The target is N-alpha-acetyltransferase 40 from Gammaproteobacteria.

Target sequence: MSFIPSNDFETSLNISEQLMLGYYQENDLEWKRQKRYELLATIEHFHITREGAVAGFFAYAFRERHLYLYDLQILPEYQSQGLGSSIMRHLMTVAESTPLKTIKLCVFKSNTAAYNFYMRLGFEFYEELNVVYRLIYRKA

Starting nanobody: QLQLVESGGGLVQAGGSMRLSCAASGSTGPGFWGWHRQAPGKQRELVAAIGEKTTAYDDSVKGRFTISRDNTKNTVYLQMNSLKVEDTAVYYCARLEVSPPGKVYWGQGTQVTVSS

All structures and binding outcomes here are computed, and none has been tested in the lab.

## Phe32Val and Ile50Thr

The binder's Phe32, in CDR1, rests against target Phe62 and Val94, while Ile50 in CDR2 only grazes Phe62. Is binding preserved, improved or reduced after Phe32Val and Ile50Thr?

It is predicted to improve greatly, and this mutant becomes the working design. Val32 still touches target Phe62, Thr50 stays peripheral, and binder Ala49 meets target Ser97. Smaller side chains may let the surfaces settle together, though neither mutation can be credited alone.

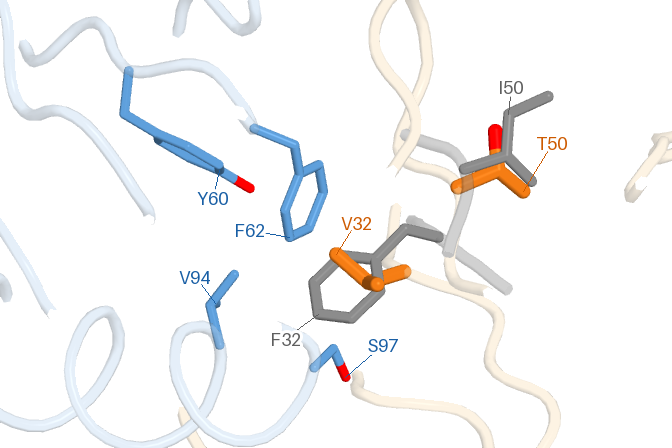
Phe32Val and Ile50Thr near target Phe62 and Val94, with old side chains gray, new ones orange and target residues blue. In every panel, a dashed line is a polar contact in that particular model; some don't hold up in repeat predictions, and the text doesn't count them.

## Val32Met, Ala49Asn, Thr54Leu and Ala56Tyr

Binder Val32 and Ala56 touch target Phe62, and Ala49 touches target Ser97. Binder Thr54 hydrogen-bonds to target Glu44 and the Phe62 backbone. Would Val32Met, Ala49Asn, Thr54Leu and Ala56Tyr compromise the binder's hold?

Yes, severely in the prediction, so the working design stays. All four new residues find contacts, but Leu54 cannot make threonine's side-chain hydrogen bonds, and binder Asp59 loses its salt bridge to target Arg65. These polar losses may outweigh the added packing.

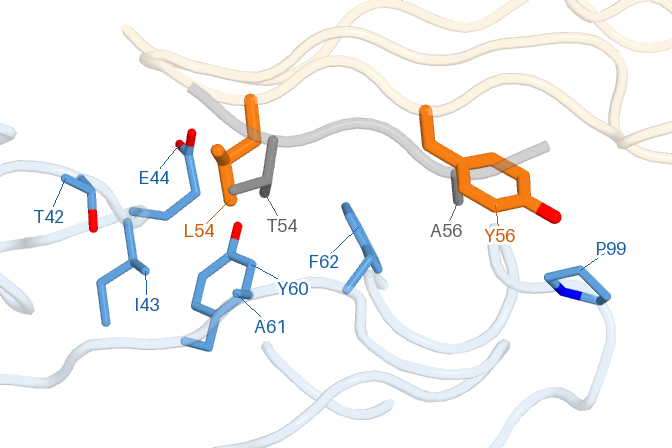
Thr54Leu and Ala56Tyr near target Glu44, Phe62 and Pro99.

## Gly51Lys and Thr54Ile

In CDR2, Gly51 sits just within reach of target Glu44 and Phe62, the hydrogen-bond partners of binder Thr54. Is the version with Gly51Lys and Thr54Ile a better binder than the working design?

No, it is predicted to be far poorer. It has no reliable modeled pose, so its contacts are unknown. Crowding by lysine and loss of the threonine hydroxyl are both plausible causes.

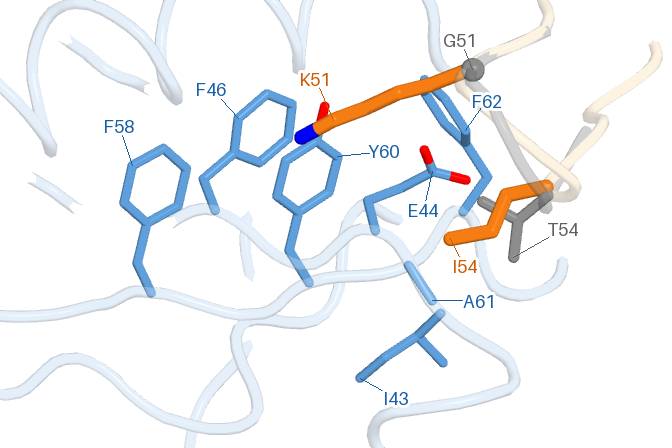
Gly51Lys and Thr54Ile laid onto the working design's pose, near target Glu44, Tyr60 and Phe62.

## Thr55Val

Thr55, also in CDR2, only brushes target Phe62. Is Thr55Val beneficial, detrimental or neutral?

It is predicted to be beneficial and joins the working design. Valine hardly touches the target either, but binder Ala49 shifts from target Ser97 to Thr98, binder Ala56 reaches target Leu100, and binder Lys62 hydrogen-bonds to the backbone of target Glu64. Swapping a hydroxyl for a methyl seems to act indirectly, by adjusting how the loop sits.

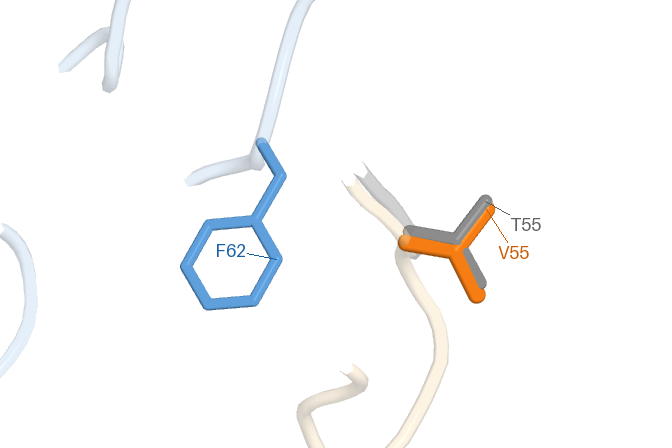
Thr55Val beside target Phe62.

## Ala56Asp

The methyl group of binder Ala56 lies against target Phe62 and Leu100. Does Ala56Asp preserve, improve or reduce binding?

It sharply reduces predicted binding and is dropped. Asp56 touches target Phe62 and Arg63 and hydrogen-bonds to the Arg65 backbone, but leaves Leu100. Stripping water from a charge beside this hydrophobic patch probably costs more than the new bond repays.

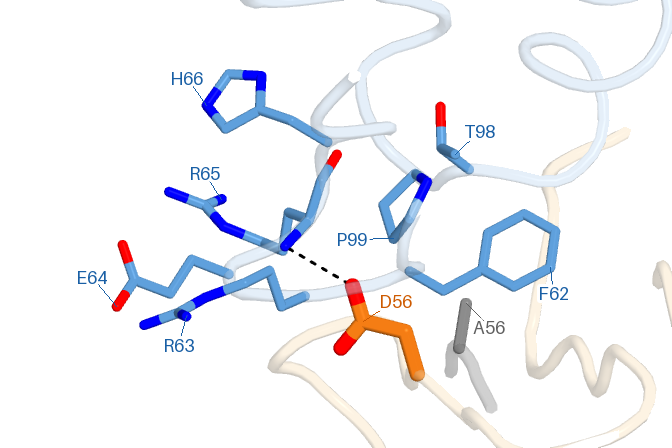
Ala56Asp among target Phe62, Arg63 and Arg65.

## Gly51Ile

With no side chain, binder Gly51 makes only glancing contact with target Glu44 and Phe62. Would Gly51Ile loosen the binder's grip?

Yes, the modeled grip is far weaker, so glycine stays. Ile51 presses against target Glu44, Tyr60 and Phe62, while binder Lys62 loses its bond to the target Glu64 backbone. The space is probably too tight for a bulky side chain, so more contact need not mean a better fit.

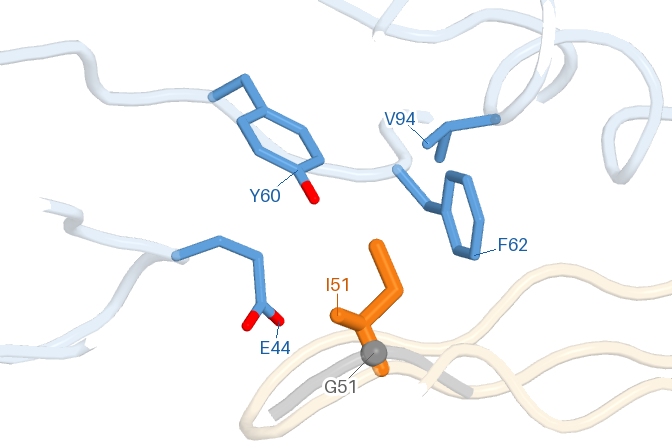
Gly51Ile beside target Glu44, Tyr60 and Phe62.

## Glu52Val and Val55Thr

Binder Glu52 hydrogen-bonds through its backbone to target Glu44, and binder Val55 skims target Phe62. Do Glu52Val and Val55Thr make a better binder?

No, the prediction is much poorer, and neither is kept. Val52 retains the backbone bond, but the contacts that arrived with Val55 disappear. Undoing that gain likely explains part of the drop, while the contacts reveal no cost specific to Val52.

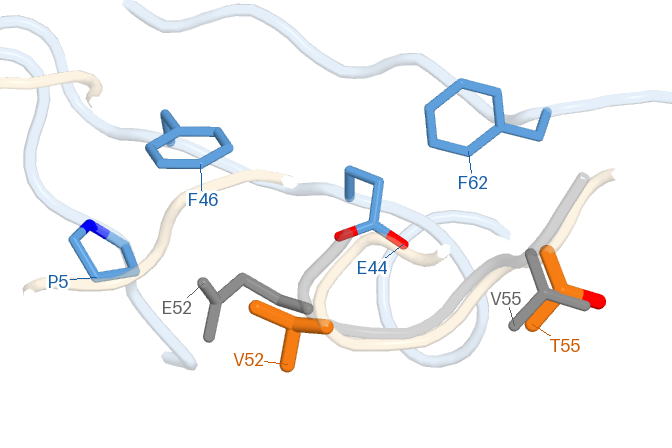
Glu52Val and Val55Thr with target Pro5, Glu44, Phe46 and Phe62.

## Glu52Asn, Thr54Val, Val55Leu and Leu96Ile

Binder Glu52 and Thr54 both bond to target Glu44, and Val55 lies near target Phe62. In CDR3, Leu96 covers Thr93, Val94 and Ser97 on a target helix. Taken together, are Glu52Asn, Thr54Val, Val55Leu and Leu96Ile beneficial, detrimental or neutral?

They are computed to be detrimental, and the working design stands. Asn52 adds a hydrogen bond to target Glu44, but Val54 lacks the hydroxyl's bonds, Ile96 misses target Ser97, and Leu55 stays marginal. The missing hydroxyl is again a suspect, though it is not isolated here.

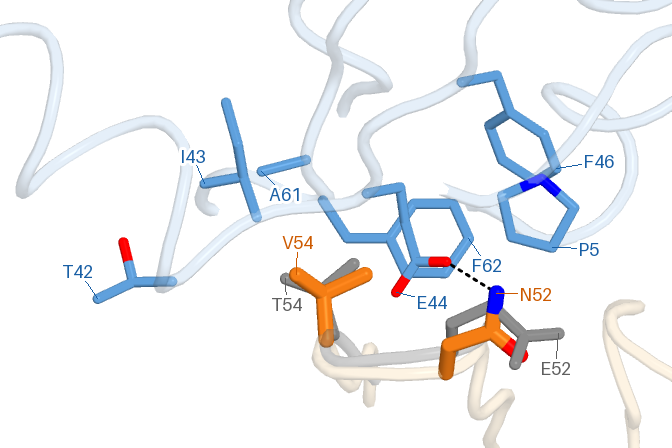
Glu52Asn and Thr54Val near target Ile43, Glu44, Ala61 and Phe62.

## Val32Thr, Leu96Asn, Val98Ser and Ser99Ala

Binder Val32 touches target Phe62, and Leu96 lies on the target helix around Val94. Binder Val98 nestles among target Phe3, Phe46 and His90, with its neighbor Ser99 grazing Phe3. Is binding preserved, improved or reduced by Val32Thr, Leu96Asn, Val98Ser and Ser99Ala?

Predicted binding is greatly reduced, and the mutant is set aside. Thr32 keeps its contact, while Ala99 has no lasting one. Asn96 hydrogen-bonds to target Thr93, and Ser98 bonds to target His90 but leaves Phe3. Polar groups seem a poor exchange for hydrophobic packing here.

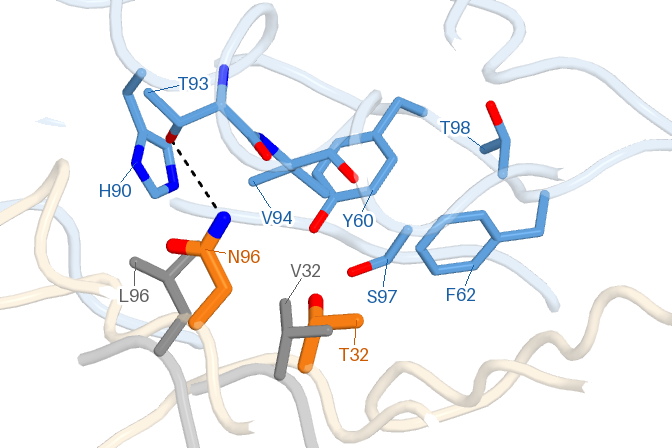
Val32Thr and Leu96Asn near target Phe62, Thr93 and Val94.

## Ala48Trp and Val55Leu

Ala48, in the binder's framework, scarcely reaches target Pro99, and Val55 is similarly peripheral to target Phe62. Would Ala48Trp and Val55Leu compromise the hold?

Yes, a large loss is predicted, and both are discarded. Trp48 finds no stable target contact, Leu55 remains at the edge, and the contacts gained with Val55 vanish. The added bulk may disturb how CDR2 is seated.

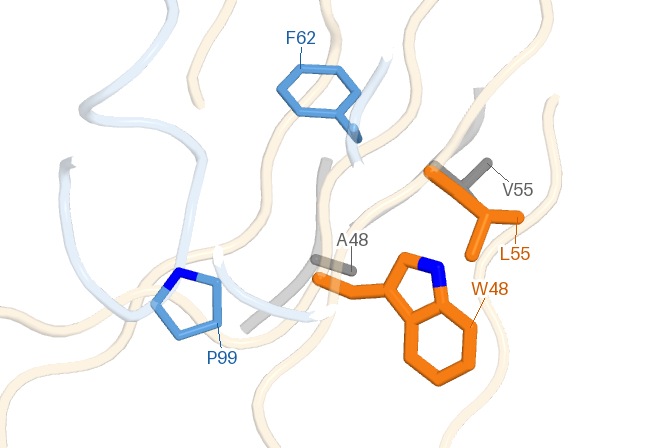
Ala48Trp and Val55Leu with target Phe62 and Pro99.

## Val55Thr, Pro101Ser, Gly102Ser and Val104Lys

In CDR3, Pro101 leans on target His90, while Gly102 and Val104 have no consistent target partners. Binder Val55 still skims target Phe62. Does combining Val55Thr, Pro101Ser, Gly102Ser and Val104Lys give a better binder?

Yes, it is predicted to bind better and becomes the working design. Ser101 lets go of the target, but Ser102 hydrogen-bonds to target His90 and Lys104 to target Ser97. The backbone of binder Ser99 also bonds to His90, and binder Pro100 meets target Met1 and Phe3. Since threonine earlier trailed valine at position 55, the gain probably comes from the CDR3 mutations as a group.

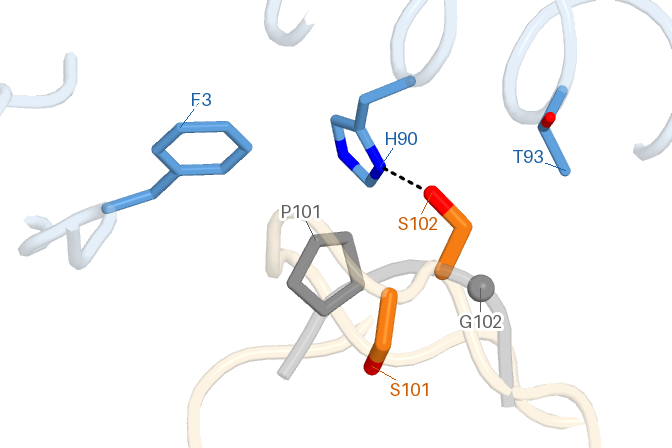
Pro101Ser and Gly102Ser near target Phe3, His90 and Thr93.

## Pro30Tyr and Glu97Asp

Pro30 in CDR1 sits against target Pro5 and Phe46, while Glu97 in CDR3 brushes target His90. Is Pro30Tyr with Glu97Asp beneficial, detrimental or neutral?

The pair is predicted to be roughly neutral and is not carried forward. Tyr30 keeps target Pro5 but loses Phe46, and Asp97 remains marginal. These positions may simply tolerate some variation.

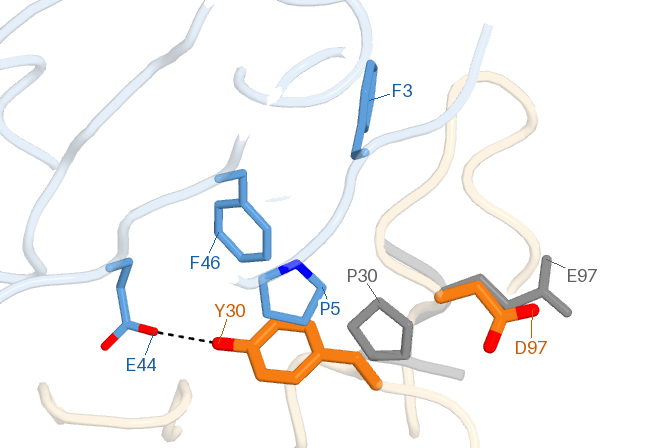
Pro30Tyr and Glu97Asp with target Phe3, Pro5 and Phe46.

## Gly51Ala and Thr54Ser

Binder Gly51 lies close to target Glu44 and Phe62, and binder Thr54 hydrogen-bonds to both. Do Gly51Ala and Thr54Ser preserve, improve or reduce binding?

Predicted binding is preserved, and the working design is unchanged. Ala51 fits against both target residues, and Ser54 reproduces threonine's hydrogen bonds. This suggests that position 51 has room for a methyl group and that the hydroxyl is what matters at 54.

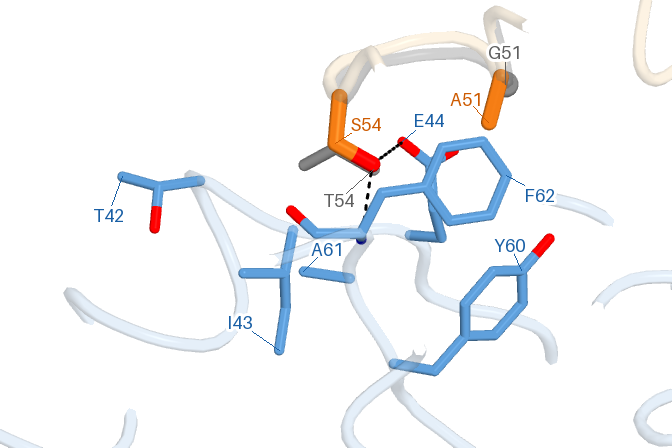
Gly51Ala and Thr54Ser near target Glu44, Ala61 and Phe62.

## Val47Met and Lys53His

Framework Val47 just reaches target Pro99. Binder Lys53 runs along target Ala41, Thr42 and Ile43, bonding to the Ala41 backbone and, through its own backbone, to target Glu44. Would Val47Met and Lys53His weaken the hold?

Probably not, as the modeled hold is about the same, though neither is adopted. Met47 stays peripheral, and His53 gives up target Ala41 while keeping the other contacts. The backbone bond and nearby packing may matter more than lysine's charged tip.

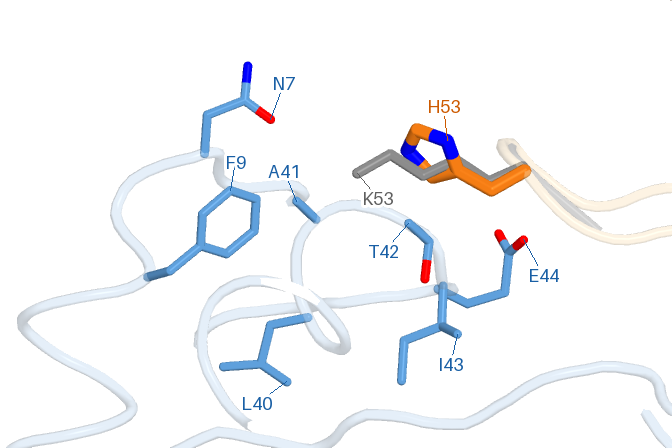
Lys53His beside target Ala41, Thr42, Ile43 and Glu44.

## Thr55Asn and Lys104Asp

Binder Thr55 grazes target Phe62, and binder Lys104 hydrogen-bonds to target Ser97. Is the mutant with Thr55Asn and Lys104Asp a better binder than the working design?

No, it is predicted to be much poorer. Asp104 loses steady contact, Asn55 only skims target Phe62 and Arg63, and binder Ala56 parts from target Leu100. Both the lost hydrogen bond and a shift in CDR2 could contribute.

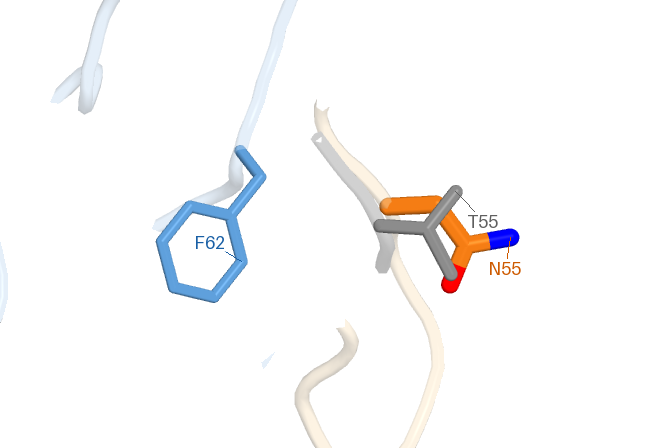
Thr55Asn beside target Phe62.

## What the target wants

The best design overall carries Phe32Val, Ile50Thr, Pro101Ser, Gly102Ser and Val104Lys, with position 55 back at threonine. Its interface is modeled with confidence, and it is predicted to bind far better than the start.

Final sequence: QLQLVESGGGLVQAGGSMRLSCAASGSTGPGVWGWHRQAPGKQRELVAATGEKTTAYDDSVKGRFTISRDNTKNTVYLQMNSLKVEDTAVYYCARLEVSPSSKKYWGQGTQVTVSS

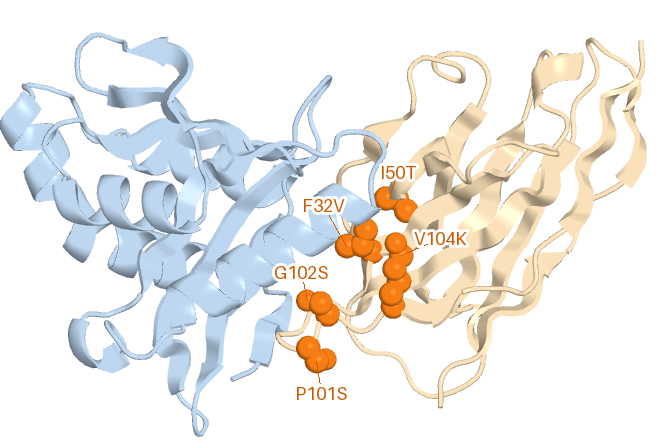
The final complex, with the target pale blue, the binder pale orange and side chains that differ from the start as orange spheres.

The predictions favor a CDR2 that fits closely against the target strands bearing Glu44 and Phe62. Binder positions 52 to 54 supply backbone hydrogen bonds, and 54 does best with the small hydroxyl side chain of threonine or serine. Glycine or alanine suits 51, and alanine suits 56. Valine beats threonine at 55 when changed alone, but is untested with the final CDR3.

They also favor hydrophobic side chains at binder positions 32, 96 and 98, covering target Phe62, Val94, Phe3 and Phe46. Polar contacts surround that core: binder Ser102 and Lys104 hydrogen-bond to target His90 and Ser97, while binder Asp59 and Lys62 form salt bridges with target Arg65 and Glu64.

The clearest things to avoid in the binder, by these predictions, are bulk at 51 and aspartate at 56. Combined mutations also argue, less directly, against losing the hydroxyl at 54, making 96 and 98 polar, or placing tryptophan at 48 or aspartate at 104.